The target is a putative toxin-antitoxin system antitoxin component of the TIGR02293 family, from Pseudomonas.

Target sequence: MSTRKHVPSDKHPPHSAHGTAGADFWLLAHQLTQHSEAERLANIQAGLAAKWVRAIKDAFKLGGDDLQALLNMSTSTLERRQHQQRPLDPVASERVDRLAMVAIHALQLLETPEQASVWMCTVNPALGQQMPFQMCETDIGARQTHRVLAALSYGAPA

Starting minibinder sequence: MKGRILALFRIYAAEVRRIEEHARNDGSITREDLERSLRRAWDAFLEDVRLAVEEHRLEEAREQ

Predicted structure:
């Protein structure tokens, strides 16, 4: 029986935004926003690169449970795909694409990757007490999250 | 305008951390108490943002 360590109750402060661990995600996400919707659909269908998994884990300081929930894959399956350099399947790829779009929207509002990461990982009452990161597991959740960010930008009720 | 929202967010994020740390350190705080406190912090943040955006809009209108 392995002891599953608890991750979130003893949160460390986030690393500085200039730390190398989180920078890959924000670069990849920025590059993804340069694509048309048609290009993004094609990328999702072909499968996003496995390197996105490490980038997401590092940017948001995720434990294995959070990452597995987002991508709907076990940690062992994710590790195997990374080792084999296989692309993510289309379902996981769509979830990564949604996360990237929400994260970039948050970055546009909050200006720095550090603060955008903080917001993405902060439980939010407007999102049913879930983190914005968790909402990206579904299209409906991601759309709701975009609406919260838009409301902040325009000063409207969320 | 974005600089002001960032400043308000930093205050809000710090308040959320204070509320969460308090709940971790005080076993009498129920989940309902925690959620209520987090809701109040969020609502205060939204109001501050709303006022900041309204002030910016009025400022732009006067410069017309």
């Amino acid at each position: 029986m392995s002891t599953r360590k608890h991750v979130p109750s003893d949160k460390h402060p986030p690393h500085s935004a200039h730390g190398t661990a989180g920078a890959d995600f924000w670069l990849l996400a920025h590059q993804l926003t340069q694509h048309s919707e048609a290009e993004r659909l094609a990328n999702i269908q072909a499968g996003l690169a496995a390197k996105w998994v490490r980038a997401i884990k590092d940017a948001f300081k995720l434990g294995g449970d959070d990452l597995q929930a987002l991508l709907n894959m076990s940690t062992s399956t994710l590790e195997r795909r990374q080792h084999q350099q296989r692309p993510l399947d289309p379902v996981a790829s769509e979830r990564v694409d949604r996360l990237a779009m929400v994260a970039i929207h948050a970055l546009q509002l909050l200006e720095t990757p550090e603060q955008a990461s903080v917001w993405m990982c902060t439980v939010n009452p407007a999102l049913g007490q879930q983190m914005p990161f968790q909402m990206c597991e579904t299209d409906i959740g991601a759309r709701q999250t975009h609406r919260v960010l838009a409301a902040l930008s325009y000063g409207a009720p969320a | 305008m974005k600089g002001r929202i960032l400043a308000l967010f930093r205050i809000y994020a710090a308040e959320v951390r204070r509320i969460e740390e308090h709940a971790r350190n005080d076993g009498s705080i129920t989940r309902e108490d925690l959620e209520r406190s987090l809701r109040r912090a969020w609502d205060a943040f939204l109001e501050d943002v709303r006022l900041a955006v309204e002030e910016h809009r009025l400022e732009e209108a006067r410069e017309q």

All structures and binding effects described here are computed predictions, not measurements.

Is the I5V design a poorer binder than the starting sequence, the first incumbent? Yes, it is predicted to be far poorer. Ile5, in the binder's first helix, rests against target Leu109, whereas the valine version cannot be reliably placed on the target. Valine is one carbon smaller, so this hydrophobic contact may need isoleucine's reach.

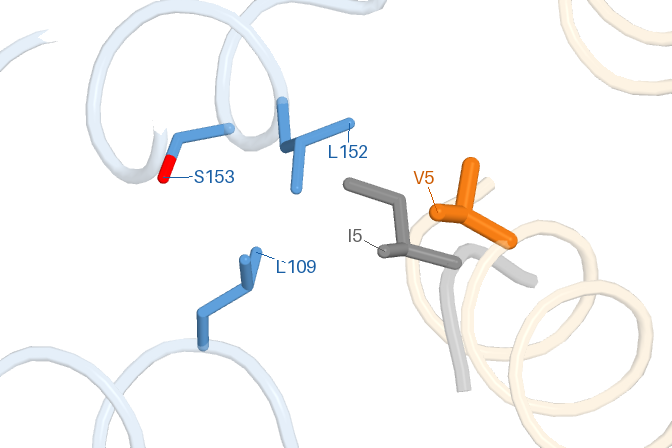
I5V, with the old side chain in gray, the new one in orange, and target Leu109, Leu152 and Ser153 in blue. These views use one predicted model apiece and draw its polar contacts as dashes; a bond that most other predictions lack is treated as absent in the text.

What happens to binding in the design with R10M and V49L? It likely drops sharply, and the incumbent stays. Binder Arg10 only grazes target Gln115, while Val49, in the second helix, sits against target Leu152. No convincing complex emerges after the mutations. Leucine may crowd a snug site, but its effect cannot be separated from methionine's.

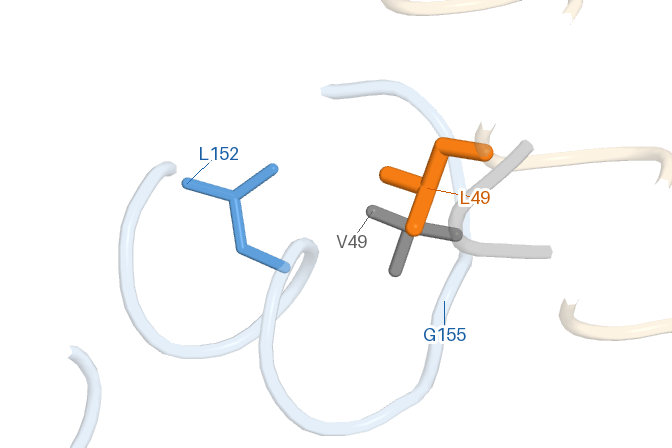
V49L beside target Leu152 and Gly155.

If the binder carried R10T, L46V and V53Y, would its binding get stronger? Yes, it is predicted to, and this design becomes the incumbent. Binder positions 10 and 46 keep their faint contacts with target Gln115 and Leu152, respectively. The larger Tyr53 retains valine's contacts with target Tyr154 and Gly155 and adds Ser153. That extra coverage may help, though the gain belongs to the three mutations together.

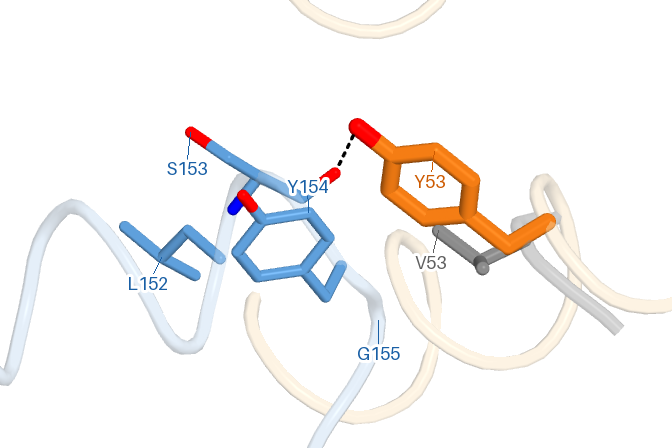
V53Y beside target Leu152, Ser153, Tyr154 and Gly155.

Will the target be bound less tightly after L58A? No, about equally tightly by prediction, so the incumbent stays. Neither leucine nor alanine at this spot late in the binder's second helix makes lasting contact with the target.

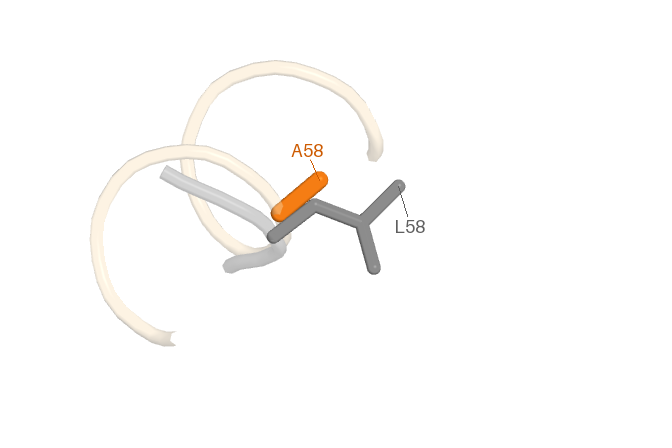
L58A, with no target residue near enough to draw.

Imagine a design that differs from the incumbent only by L6F, R39F and Y53I. How would its affinity compare? Its expected affinity is much lower, and it is dropped. In the incumbent, Leu6 meets target Gln115, Arg39 lies against target Pro125 and hydrogen-bonds to its backbone, and Tyr53 covers target Ser153 through Gly155. Phenylalanine's side chain cannot make that hydrogen bond, but with three mutations and no dependable model of the complex, the cause stays open.

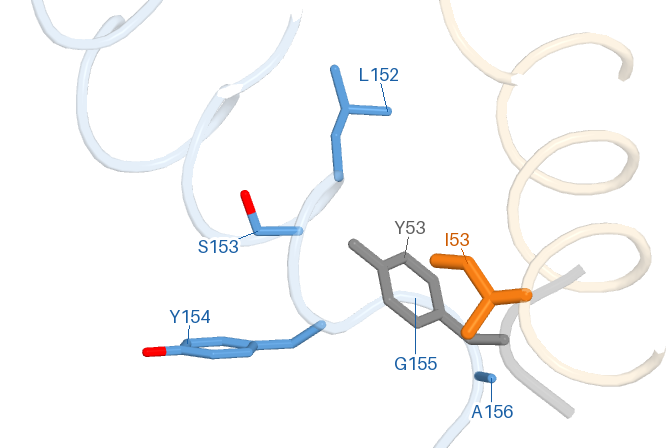
Y53I beside the target stretch from Leu152 to Ala156.

Is the design with F45V and V46K a poorer binder than the incumbent? Yes, far poorer by prediction. Binder Phe45 presses on target Leu152, which Val46 lightly brushes, and the mutated binder finds no clear placement. Removing an aromatic ring and putting a charge beside a hydrophobic residue could each be harmful. Neither mutation is kept.

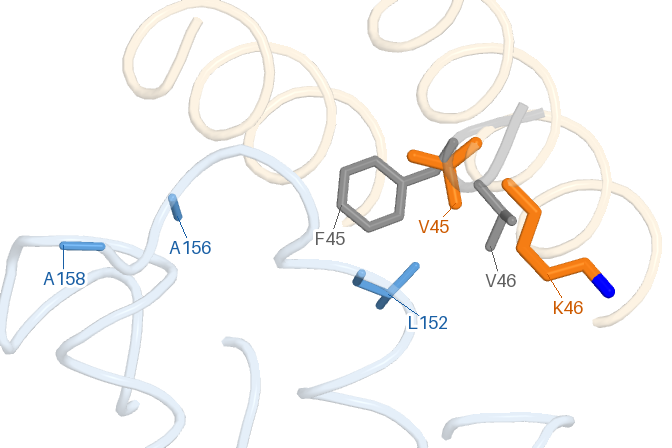
F45V and V46K beside target Leu152, Ala156 and Ala158.

What happens to binding in the D33E design? It likely stays put, and the incumbent remains. The mutation lengthens an acidic side chain in the binder's second helix, but neither version consistently reaches the target.

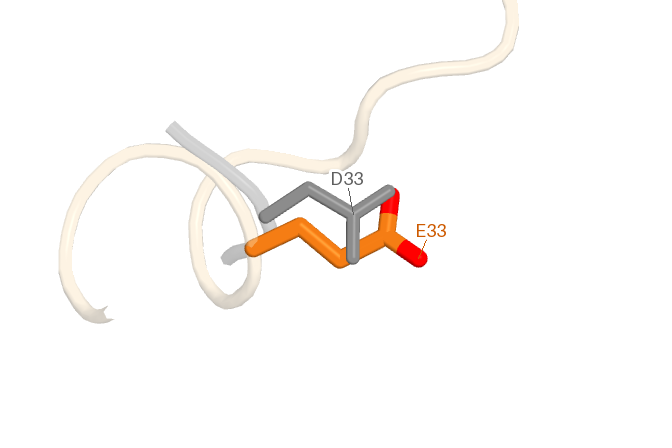
D33E, with no target residue close enough to show.

If the binder carried L38M and Y53R, would its binding get stronger? No, predicted binding stays about the same, and neither mutation is adopted. Binder Leu38 skims target Pro125, and Met38 skims Val123 too. Binder Arg53 gives up tyrosine's contact with target Gly155, keeps Ser153 and Tyr154, and hydrogen-bonds to the backbone of Leu152 and Ser153. The new bonds may merely offset the loss of the ring.

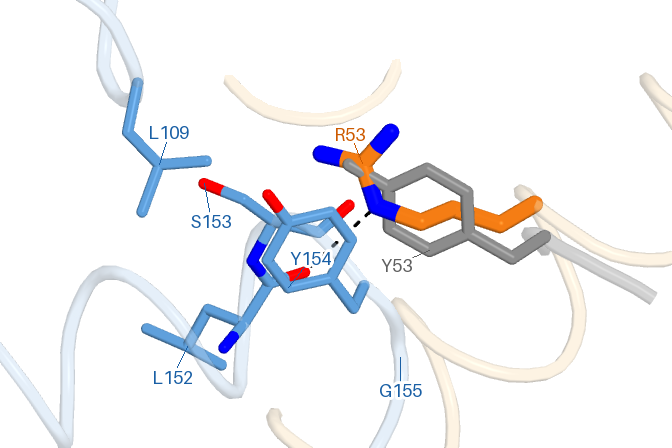
Y53R beside target Leu109 and Leu152 through Gly155.

Will the target be bound less tightly after I5E and F45I? Yes, much less tightly according to the prediction, so the incumbent holds. Binder Ile5 and Phe45 lean on target Leu109 and Leu152, respectively, and no trustworthy bound arrangement appears without them. A carboxylate is a poor partner for leucine, and isoleucine lacks phenylalanine's broad face, so either mutation could be responsible.

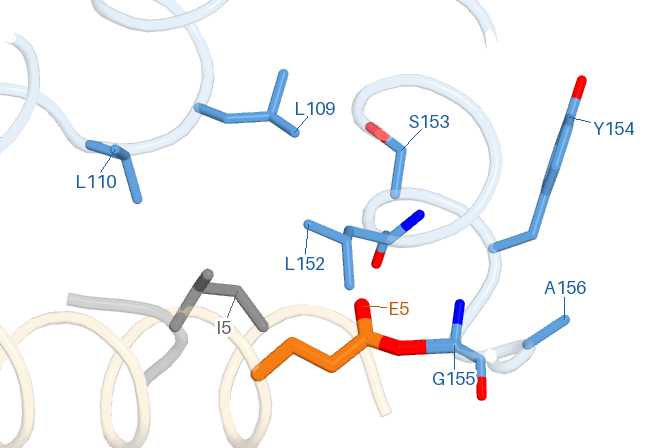
I5E beside target Leu109, Leu110 and Leu152 through Ala156.

Imagine the incumbent with V49F as its only change. How would its affinity compare? Computed affinity is far lower, and Val49 stays. Binder Phe49 keeps valine's contact with target Leu152 and also reaches Leu109. However, binder Ile5 loses its hold on that same Leu109, and the backbone of binder Gly3 loses its hydrogen bond to target Glu111. The bulky ring seems to displace the start of the binder.

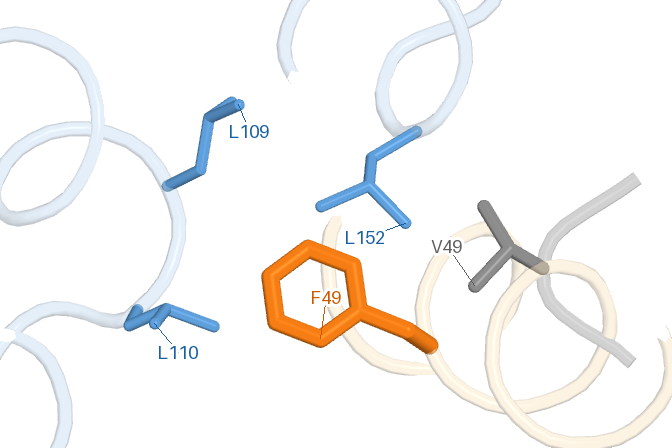
V49F beside target Leu109, Leu110 and Leu152.

Is the L6P design a poorer binder than the incumbent? No, it is predicted to be better, and it takes over. Binder Leu6 rests on target Gln115, whereas Pro6 nestles against target Leu110 and Glu111 and makes a backbone hydrogen bond to Gln115. Binder Thr10 gains a hydrogen bond to Gln115 too, although Arg39 loses its bond to target Pro125. Proline often disrupts helices but is tolerated near their beginnings, and here its compact ring may let the first helix settle more closely.

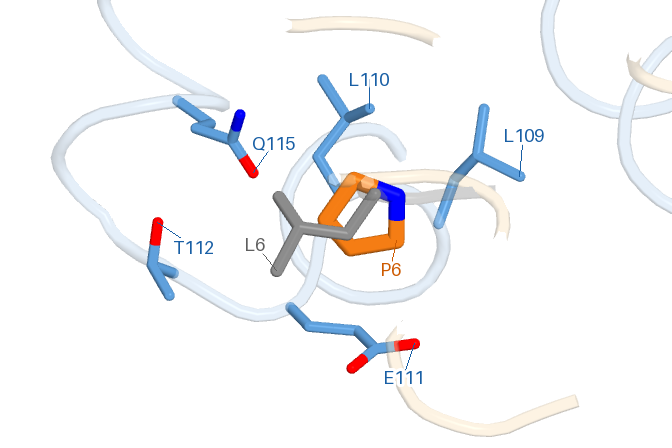
L6P beside target Leu109 through Thr112 and Gln115.

What happens to binding with E35D? It likely changes little, so Glu35 is retained. Both acidic side chains reach target Gln129 from the binder's second helix, suggesting that this contact does not need glutamate's extra length.

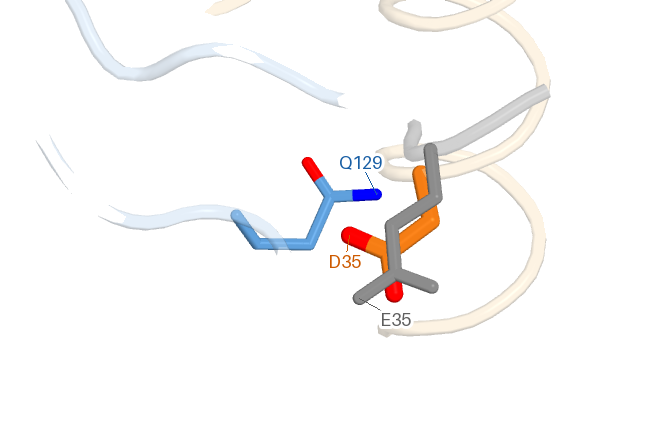
E35D beside target Gln129.

If the binder carried A13I and Y53V, would its binding get stronger? Yes, modelled binding strengthens, making this design the incumbent. In the binder's first helix, Ala13 hardly reaches target Val118, while Ile13 fits against both Val118 and Thr122, and binder Val16 loses its contact with the latter. Binder Val53 keeps target Gly155 but gives up tyrosine's contact with Ser153 and the hydrogen bond to its backbone. Elsewhere, binder Trp42 gains a hydrogen bond to the backbone of target Ala158, and binder Arg50 meets Gly155. Isoleucine plausibly fills spare hydrophobic space, but neither mutation is tested alone.

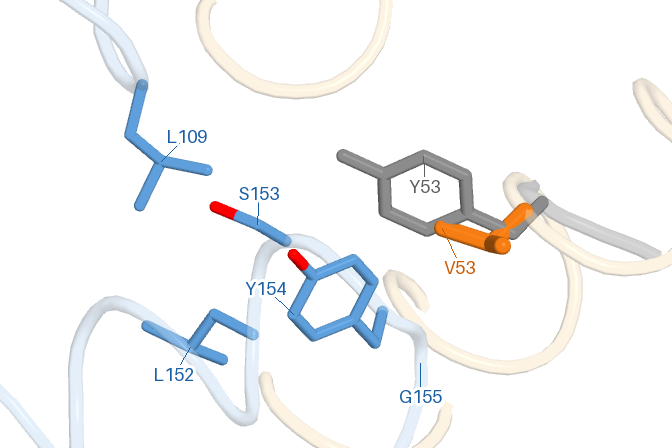
Y53V beside target Leu109 and Leu152 through Gly155.

Will the target be bound less tightly after E21L? No, it is expected to be held about as tightly, and the incumbent stays. Position 21 in the binder's first helix has no persistent target contact, whether charged or hydrophobic.

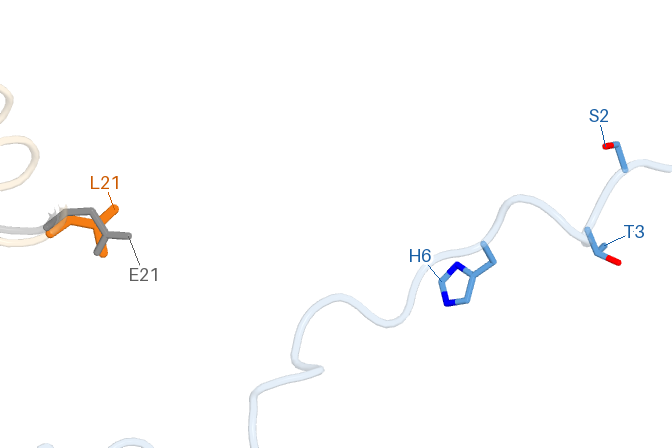
E21L with target Ser2, Thr3 and His6.

Imagine a design that departs from the incumbent only by K2R. How would its affinity compare? Predicted affinity is roughly unchanged, so Lys2 remains. In the binder's opening loop, both side chains are positive and both make only glancing contact with target Glu111.

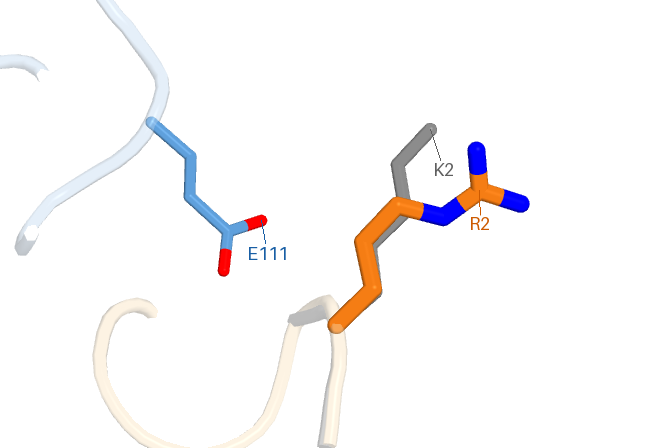
K2R beside target Glu111.

Is the design with P6L and T10R a poorer binder than the incumbent? Yes, it is predicted to be poorer and is set aside. Binder Leu6 touches target Gln115 but lacks Pro6's backbone hydrogen bond to it and the contacts with target Leu110 and Glu111. Binder Arg10 only grazes Gln115, where Thr10 makes a hydrogen bond, and binder Trp42 loses its bond to target Ala158. The smaller pair appears to suit this surface, though threonine's own share is not isolated.

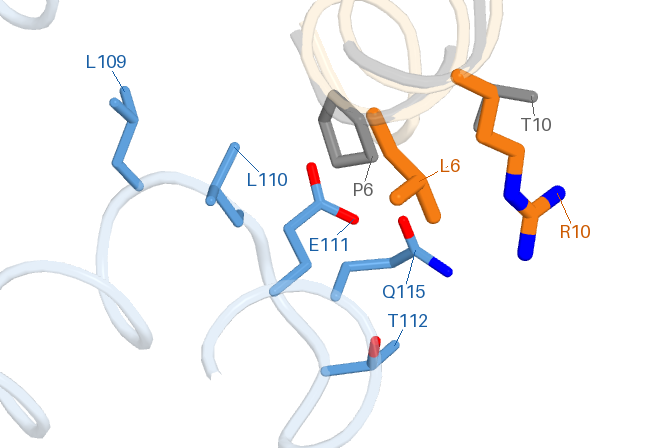
P6L and T10R beside target Leu109 through Thr112 and Gln115.

What happens to binding with Y12L, R39M and V53E? It likely falls steeply, leaving the incumbent in place. Beforehand, binder Tyr12 brushes target Val123 and Pro125, Arg39 lies on target Pro125, and Val53 on target Gly155. Afterward, the binder's placement is too uncertain for contacts to explain the fall. Glutamate may sit badly near backbone carbonyls, but any of the three mutations could contribute.

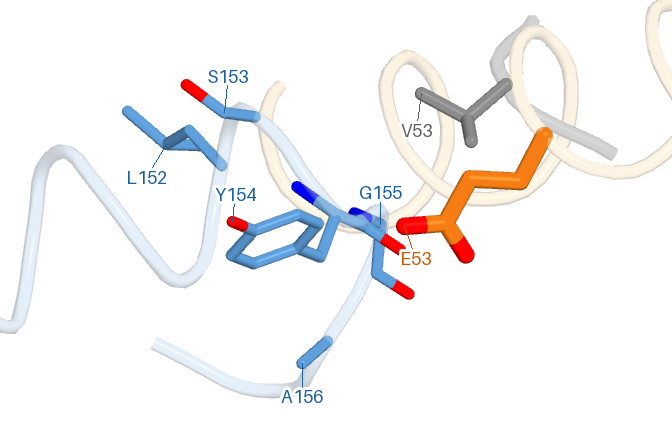
V53E, overlaid on the earlier design's pose, beside target Leu152 through Ala156.

If the binder carried R18V, would its binding get stronger? No, computed binding stays about level, and Arg18 is kept. Neither side chain steadily engages the target from this part of the binder's first helix.

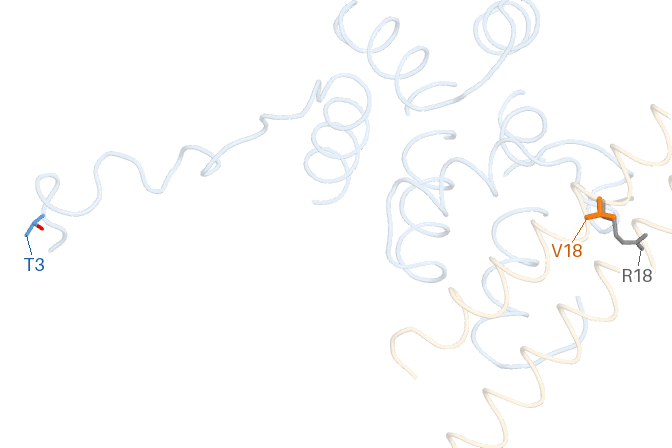
R18V with target Thr3.

Will the target be bound less tightly after E20Q, E21R and E35D? No, the prediction is for similar binding, and the incumbent stands. Binder Gln20 picks up a faint contact with target Val123 that Glu20 lacks, position 21 still has no regular partner, and Asp35 meets target Gln129 as Glu35 does. These changes in charge seem too peripheral to matter much.

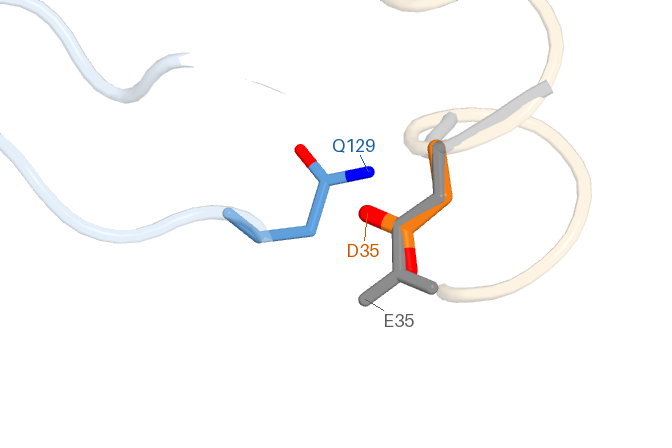
E35D beside target Gln129.

The best design overall carries L6P, R10T, A13I and L46V, with position 53 back at its original valine. It is predicted to bind far better than the start, with a confidently modelled interface.

Final sequence: MKGRIPALFTIYIAEVRRIEEHARNDGSITREDLERSLRRAWDAFVEDVRLAVEEHRLEEAREQ

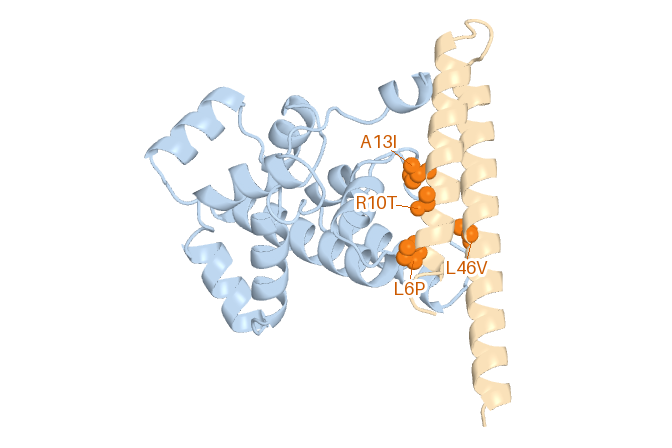
The whole final complex, with the target in pale blue, the binder in pale orange, and side chains that differ from the start as orange spheres.

Along the binder's first helix, the predictions favor closely fitted hydrophobic side chains supported by hydrogen bonds. Ile5 covers target Leu109, compact Pro6 fits target Leu110 and Glu111, and Ile13 reaches target Val118 and Thr122. Aromatic Phe9, never varied, spans target Leu110, Gln115, Val118 and Trp119. The small, polar Thr10 and the backbone of Pro6 bond to target Gln115, while the backbone of nearby Gly3 bonds to target Glu111.

On the second helix, they favor aromatic Phe45 and small Val49 against target Leu152, with Val46 against target Ala158. Binder Trp42, also never varied, covers target Asn124 through Ala126 and Val148, and Arg39 adjoins target Pro125. Binder Arg50 meets target Gly155, and Arg57 bonds to the backbone of target Tyr154. There is more freedom at binder position 35, which takes either acidic residue, and at 53, where valine, tyrosine and arginine all appear in designs that fare well.

The predictions argue most directly against shortening binder Ile5 or putting a bulky ring at 49. Designs that shrink Phe45, replace Arg39, or put a charge at 5 or 46 also fare badly, though always with other mutations present. Changes at the binder's outlying positions 2, 18, 20, 21, 33 and 58 offer little predicted benefit.